# Reading a minibinder's interface with a MOSC domain protein

A methionine sits in a loop of the target, a bacterial MOSC domain containing protein, its oily side chain flanked by an arginine and a lysine. A 77-residue minibinder is modelled against this site. All structures and binding effects here are inferred by computation rather than measured.

Target sequence: MAGTVEQIWIKRMKQGPMDEAAHVTAYANSGLKGNADQRGKRQVTILEKENWVAAMAELNGDLDPSRRRANLLVSGISLKDSRLKTLEIGNTRIQIYGETKPCEQMDAALPGLKDTLNKEWRGGVYGVILNDGEIHLGDPVTFIESQSD

Starting binder: QSEEELLAMAQEAYDAGEMELVRIAAKQIFYNRLYEAGLVEADGGDNYPPLTPEQEREFEEFLRELRRRAEEERRRR

Computed backbone of the complex, before any changes:
């Protein structure tokens, strides 16, 4: 069963506002068009909606998931333990390099949020874009097997 | 984002009275110049590497000048 892209956000500047988008262009080994350069293996970040909902429920909070500052919100797929697995989102493939660790700023937003997000990959994942493509709201999200050369 | 695009963003923010956005844009310009000069290294995260005390003073001076120029441009129109 495939997951679904629920929301897309672009950060025009590091530490700047999160702009909602209906779609975004992805560039291989670079990142998302219009998104601030995150350099290295952090070309895109992905948050699992169910994990955010669980964190809010545990803390009796109501923060919008955009406060996590990820590029993509996805539902219906578990991102836990996905290091080096490949996601396909629409026609774009992303290789996951690790979990996105929460920092002290999460506790400023909601006390206890850092520790809560630091459980079981709830903070989301980051990775590298493997091919040029486009990602749209509603696109299917699936794990696929890695391809050999 | 090119420096030209970041300066335009700073001007738009200034015209709208969004001084925190002005600071955010100015910081990106300042750090981009430091990266190009080899004085700091980017780490790929959403946070910036720390500045020396001298660089902090240089940033605050840069920000004051950017605001001054933005006000002049606003009044010119």
């Amino acid at each position: 069963m495939a997951g679904t892209v629920e929301q897309i956000w672009i950060k025009r500047m590091k530490q700047g506002p999160m702009d909602e988008a209906a779609h975004v262009t992805a560039y291989a080994n670079s990142g998302l068009k219009g998104n601030a350069d995150q350099r290295g293996k952090r070309q895109v970040t992905i948050l699992e909606k169910e994990n955010w909902v669980a964190a809010m429920a545990e803390l009796n909070g109501d923060l919008d998931p955009s406060r996590r500052r990820a590029n993509l919100l996805v539902s219906g797929i578990s991102l836990k333990d996905s290091r080096l697995k490949t996601l396909e989102i629409g026609n774009t493939r992303i290789q996951i390099y690790g979990e996105t660790k929460p920092c002290e700023q999460m506790d400023a937003a909601l006390p206890g949020l850092k520790d809560t997000l630091n459980k079981e990959w709830r903070g989301g994942v980051y990775g590298v874009i493997l091919n040029d493509g486009e990602i749209h709201l509603g696109d299917p999200v699936t794990f696929i097997e890695s391809q050999s050369d | 984002q090119s420096e030209e695009e970041l300066l335009a963003m700073a001007q738009e923010a200034y015209d709208a009275g969004e001084m925190e956005l002005v600071r955010i844009a100015a910081k990106q310009i300042f750090y981009n110049r430091l990266y190009e000069a080899g004085l700091v290294e980017a780490d790929g995260g959403d946070n910036y590497p720390p500045l020396t005390p001298e660089q902090e003073r240089e940033f605050e001076e840069f920000l004051r000048e950017l605001r001054r120029r933005a006000e002049e441009e606003r009044r010119r129109r």

That methionine is target M13, and the binder's helices surround it with L6, M9 and I24. A binder loop runs past target K14 and places its D46 against target K11 and R69. Each mutant is built on, and compared with, the incumbent, the best binder so far.

## The second helix and the binding loop

With Q to N at position 28, the binder likely ranks far above the starting design. The glutamine only grazes target M13 and K14, whereas asparagine rests against them and hydrogen-bonds to the K14 backbone. The shorter amide appears to fit the gap better, and this mutant becomes the incumbent.

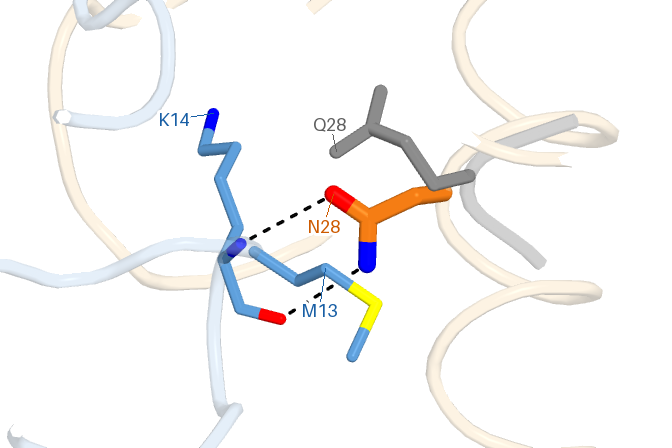
Q to N at position 28 beside target M13 and K14, with the old side chain gray, the new one orange and target residues blue. Only one of the repeated predictions is pictured each time, with dashes for its possible hydrogen bonds; the description keeps to bonds found in a majority of the models.

With N to R at position 47, modelled binding is about as strong as the incumbent's. Arginine replaces glancing contacts with packing against target C103 and a backbone hydrogen bond to target K14. Binder G44 loses its bond to target R42, perhaps cancelling the gain. The edit is dropped.

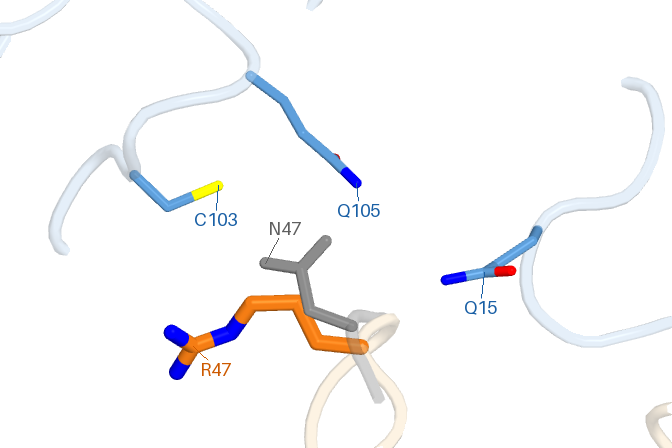
N to R at position 47, with target Q15, C103 and Q105.

For I to F at position 24 and G to E at position 45, predicted binding is much lower. Both positions keep their partners, although binder L6 leaves target M13. Added bulk at either position might shift the fit, but the contacts offer little explanation. Neither edit is kept.

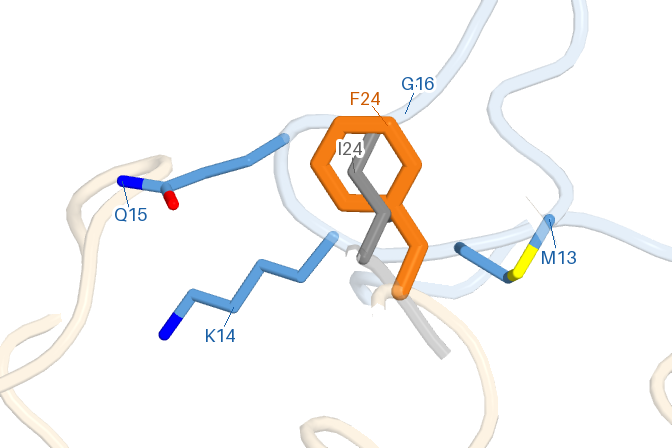
I to F at position 24, with target M13, K14, Q15 and G16.

With M to L at position 9 and A to Y at position 42, estimated affinity is close to the incumbent's. Leucine covers target R12 and M13 as methionine does, while tyrosine only brushes target K14 and R39, loosening alanine's contact with R39. The incumbent stays.

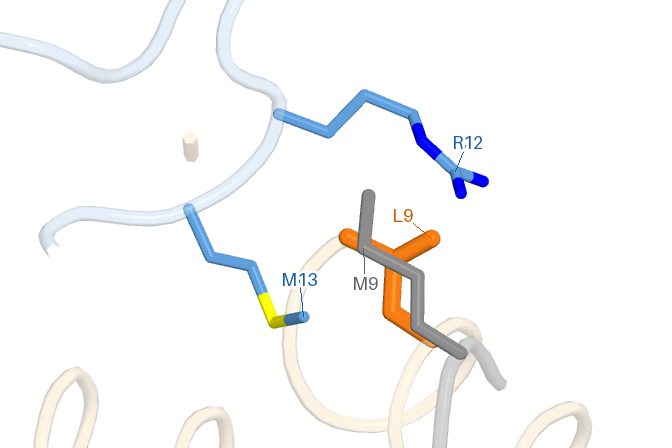
M to L at position 9, with target R12 and M13.

The mutant with I to T at position 24 and D to E at position 43 comes out about even in predicted affinity. The smaller threonine keeps target M13 but loses Q15 and G16, and glutamate finds no lasting partner. New contacts, including binder L21 against target M13, may compensate. Both edits are set aside.

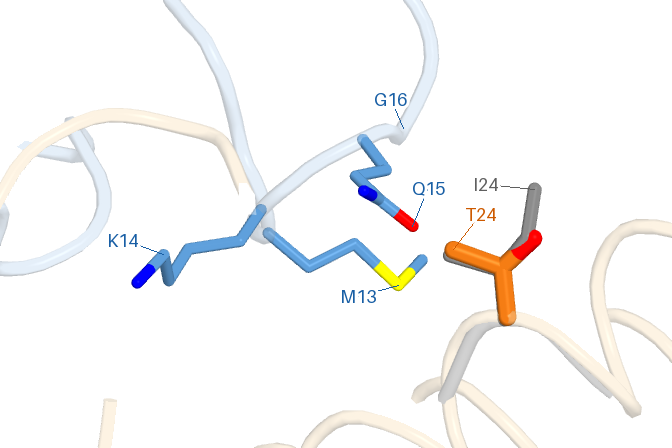
I to T at position 24, with target M13, K14, Q15 and G16.

## The loop backbone and the N-terminus

Alone, D to E at position 43 gives a binder predicted to be about equally effective. A faint contact with target K14 becomes a backbone hydrogen bond, while binder G44 loses its bond to target R42. The trade seems even, and the incumbent stands.

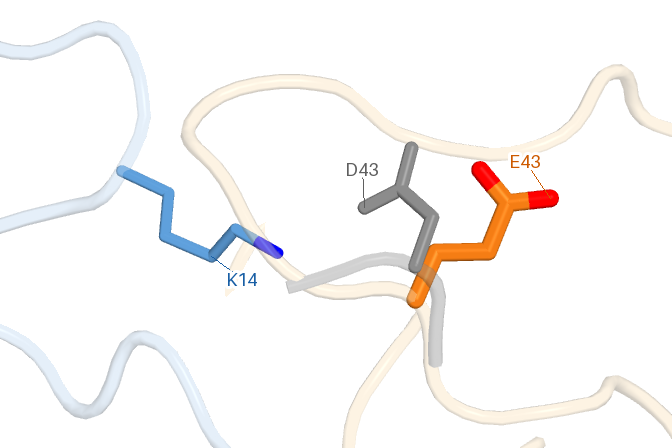
D to E at position 43, with target K14.

With E to P at position 41 and G to P at position 44, the binder likely ranks above the incumbent. Position 41 has no stable target contact either way, and P44 gives up glycine's bond to target R42. Binder D46, however, gains packing and a backbone hydrogen bond with target Q15. Proline restricts backbone motion, so either edit may settle the loop into a useful shape. Both carry forward.

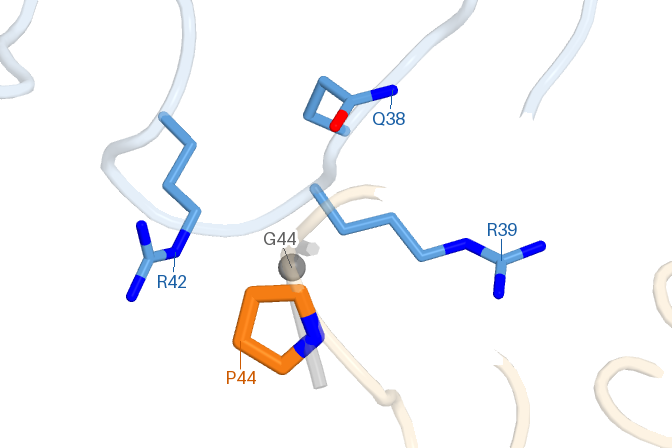
G to P at position 44, with target Q38, R39 and R42.

In the mutant with Q to E at position 1 and G to E at position 45, modelled binding is far weaker. Position 1 loses its hydrogen bonds to the backbone of target R12 and G34, plausibly because glutamate lacks the amide's donor. Position 45 trades backbone bonds to target K14 and Q38 for a salt bridge with target R42. The pair is discarded.

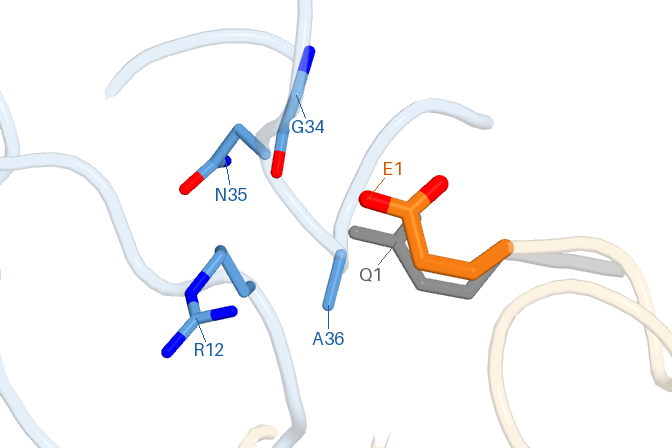
Q to E at position 1, with target R12, G34, N35 and A36.

For N to R at position 47, now in the proline-bearing loop, predicted binding is lower. Arginine again reaches target C103, but here it replaces an asparagine that hydrogen-bonds to target Q105, and binder D46 loses packing against target K11. The same edit may cost more when there is more to disturb. Asparagine stays.

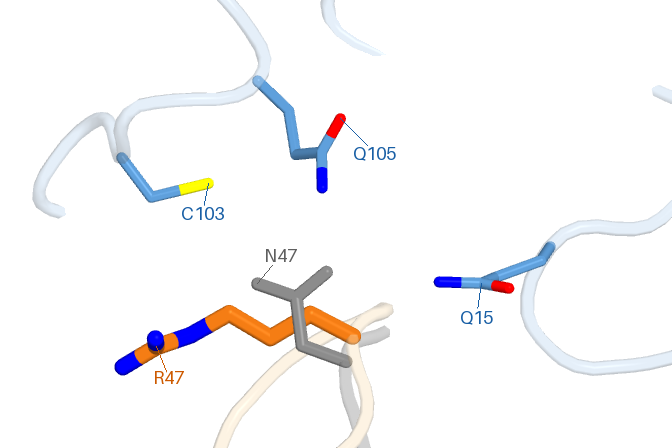
N to R at position 47, with target Q15, C103 and Q105.

With A to Y at position 42 and D to E at position 43, estimated affinity is higher than the incumbent's. Where alanine has no lasting contact, tyrosine hydrogen-bonds to target D37 and lies against target R39. Position 43 keeps its backbone bond to target K14. Both edits appeared earlier in neutral mutants, so the prolines or the pairing itself may make the difference. Both are adopted.

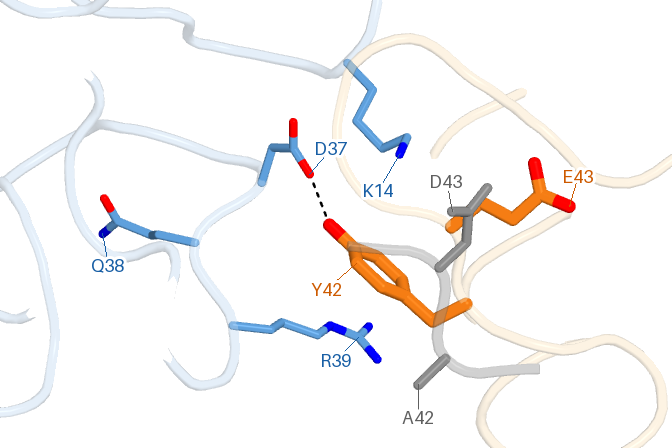
A to Y at position 42 and D to E at position 43, with target K14, D37, Q38 and R39.

## Around the target's methionine and charged residues

With G to I at position 45 and N to R at position 47, the binder likely ranks far below the incumbent. Both positions keep backbone bonds to target K14, but position 45 loses target D37, and binder D46 sheds some contact with target Q15 and R69. The loop may need glycine's small size, though arginine could share the blame. Neither edit survives.

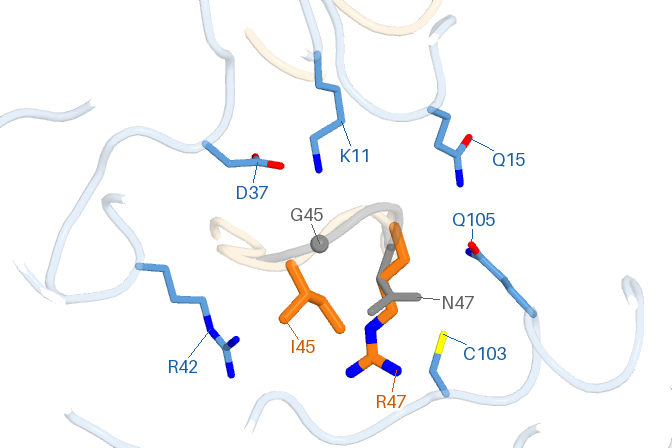
G to I at position 45 and N to R at position 47, with target K11, Q15, D37, R42, C103 and Q105.

In the mutant with N to E at position 28 and T to S at position 52, modelled binding is much weaker. Glutamate still bonds to the target K14 backbone but stops packing against that residue, and binder D46 and N47 lose hydrogen bonds. Position 52 has no persistent target contact, making position 28 the likelier cause. The incumbent holds.

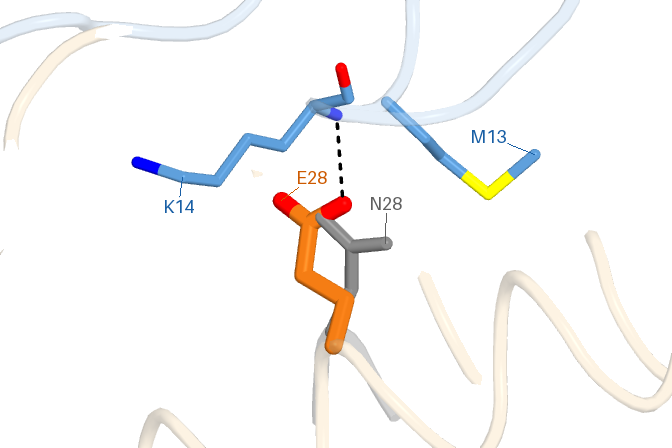
N to E at position 28, with target M13 and K14.

For Y to R at position 42 and D to Q at position 46, predicted binding is far lower. The new arginine loses the bond to target D37 and brings positive charge near target R39. Neutral glutamine forfeits the salt bridges to target K11 and R69. Either change could hurt on this basic surface, and both are rejected.

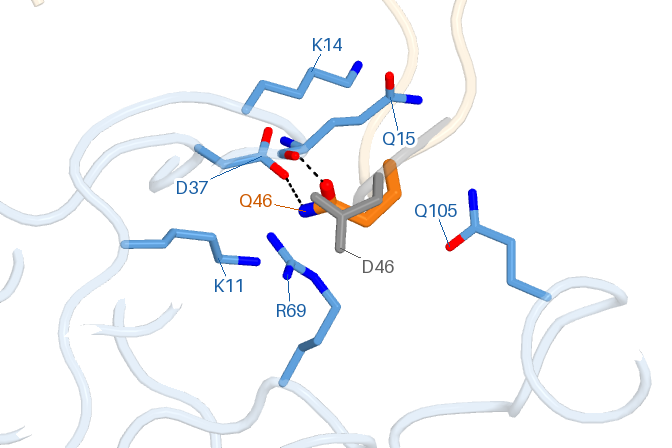
D to Q at position 46, with target K11, K14, Q15, D37, R69 and Q105.

With Y to W at position 42 and D to Q at position 46, estimated affinity is far below the incumbent's. Tryptophan lies against target D37 and R39 without tyrosine's hydrogen bond. Glutamine hydrogen-bonds to target R69 and Q105, but the salt bridges vanish again, suggesting that aspartate's charge matters. Neither edit is retained.

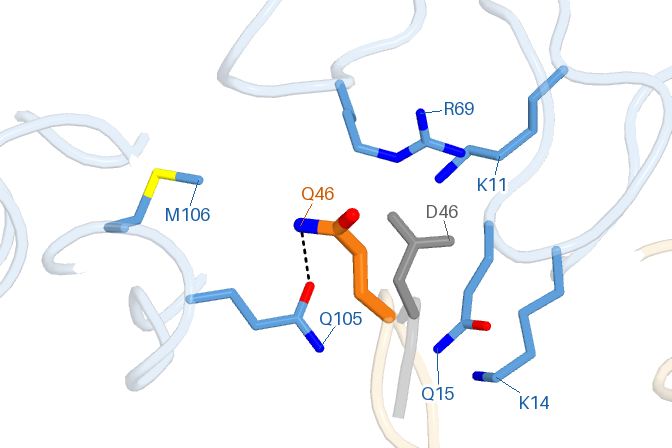
D to Q at position 46, with target K11, K14, Q15, R69, Q105 and M106.

The mutant with I to V at position 24 and Y to I at position 42 comes out far behind in predicted affinity. Valine reaches only target M13, position 42 loses its bond to target D37, and binder D46 loses its salt bridge to target K11. Threonine lost the same contacts at position 24 without evident cost, which casts suspicion on removing the tyrosine. Both edits are dropped.

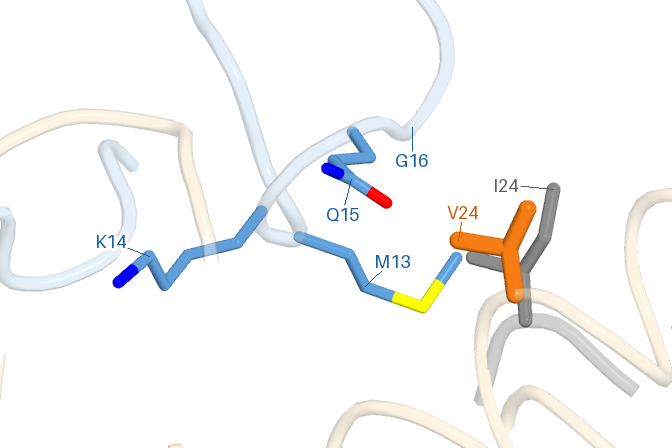
I to V at position 24, with target M13, K14, Q15 and G16.

Together, N to E at position 28 and G to E at position 45 give a binder predicted to be weaker. Position 28 slips off target M13. Binder E45 forms salt bridges with target R42 and R68 but loses glycine's backbone bonds to target K14 and D37. The new charge pairs apparently cannot repay the combined losses, and the incumbent stays.

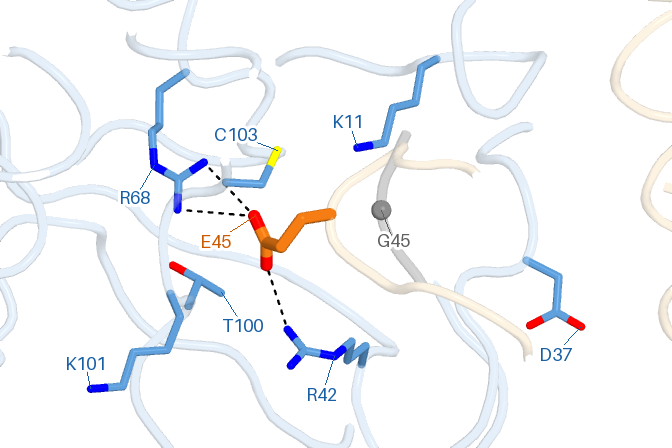
G to E at position 45, with target K11, D37, R42, R68, T100, K101 and C103.

With I to Y at position 24 and N to E at position 47, the binder likely ranks far below the incumbent. Tyrosine exchanges target M13 for P17, and binder L6 also leaves M13, as in the phenylalanine mutant, hinting that a ring crowds this patch. Glutamate adds contact with target C103, but binder D46 loses its salt bridge to target K11. Neither edit is kept.

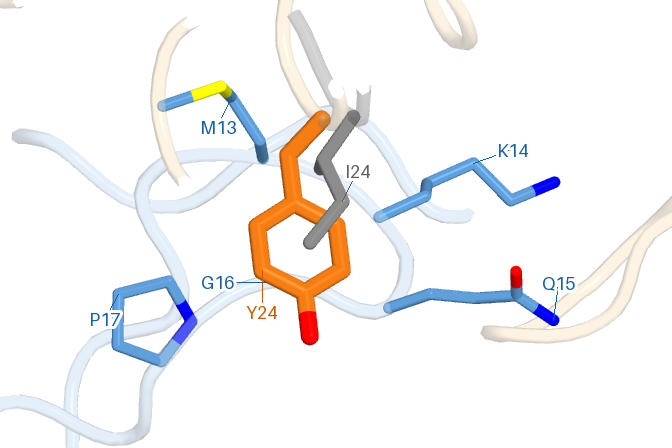
I to Y at position 24, with target M13, K14, Q15, G16 and P17.

## The whole interface

The best design carries N28, P41, Y42, E43 and P44. It is predicted to bind far better than the start, with a confidently modelled interface.

Final binder: QSEEELLAMAQEAYDAGEMELVRIAAKNIFYNRLYEAGLVPYEPGDNYPPLTPEQEREFEEFLRELRRRAEEERRRR

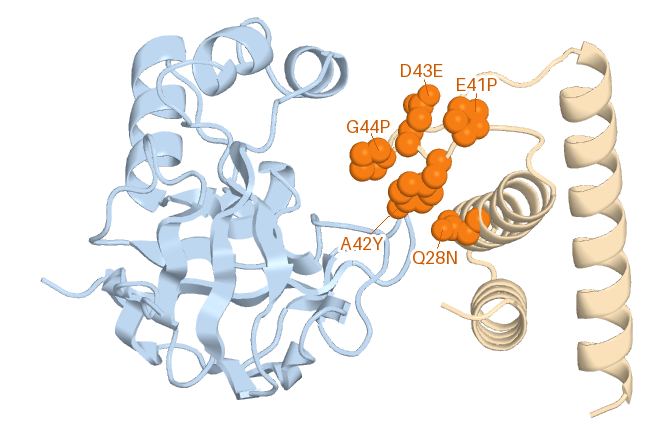
The final complex, with the target pale blue, the binder pale orange and side chains that differ from the start as orange spheres.

The predictions favor aliphatic side chains at binder positions 6, 9 and 24 around target M13, with a short amide at position 28 reaching the target K14 backbone. That asparagine is the only gain traced to a single edit.

In the binder loop, they favor prolines at 41 and 44, tyrosine at 42 against target D37 and R39, glycine at 45, aspartate at 46 for target K11 and R69, and asparagine at 47. Binder Q1 adds backbone-directed hydrogen bonds at the N-terminus.

They disfavor aromatic rings at 24, glutamate at 1 or 28, replacing the tyrosine at 42, bulk at 45 and loss of charge at 46, although each warning rests on paired edits. Even this basic site appears to reward well-placed charge and close backbone contact more than extra acidic residues.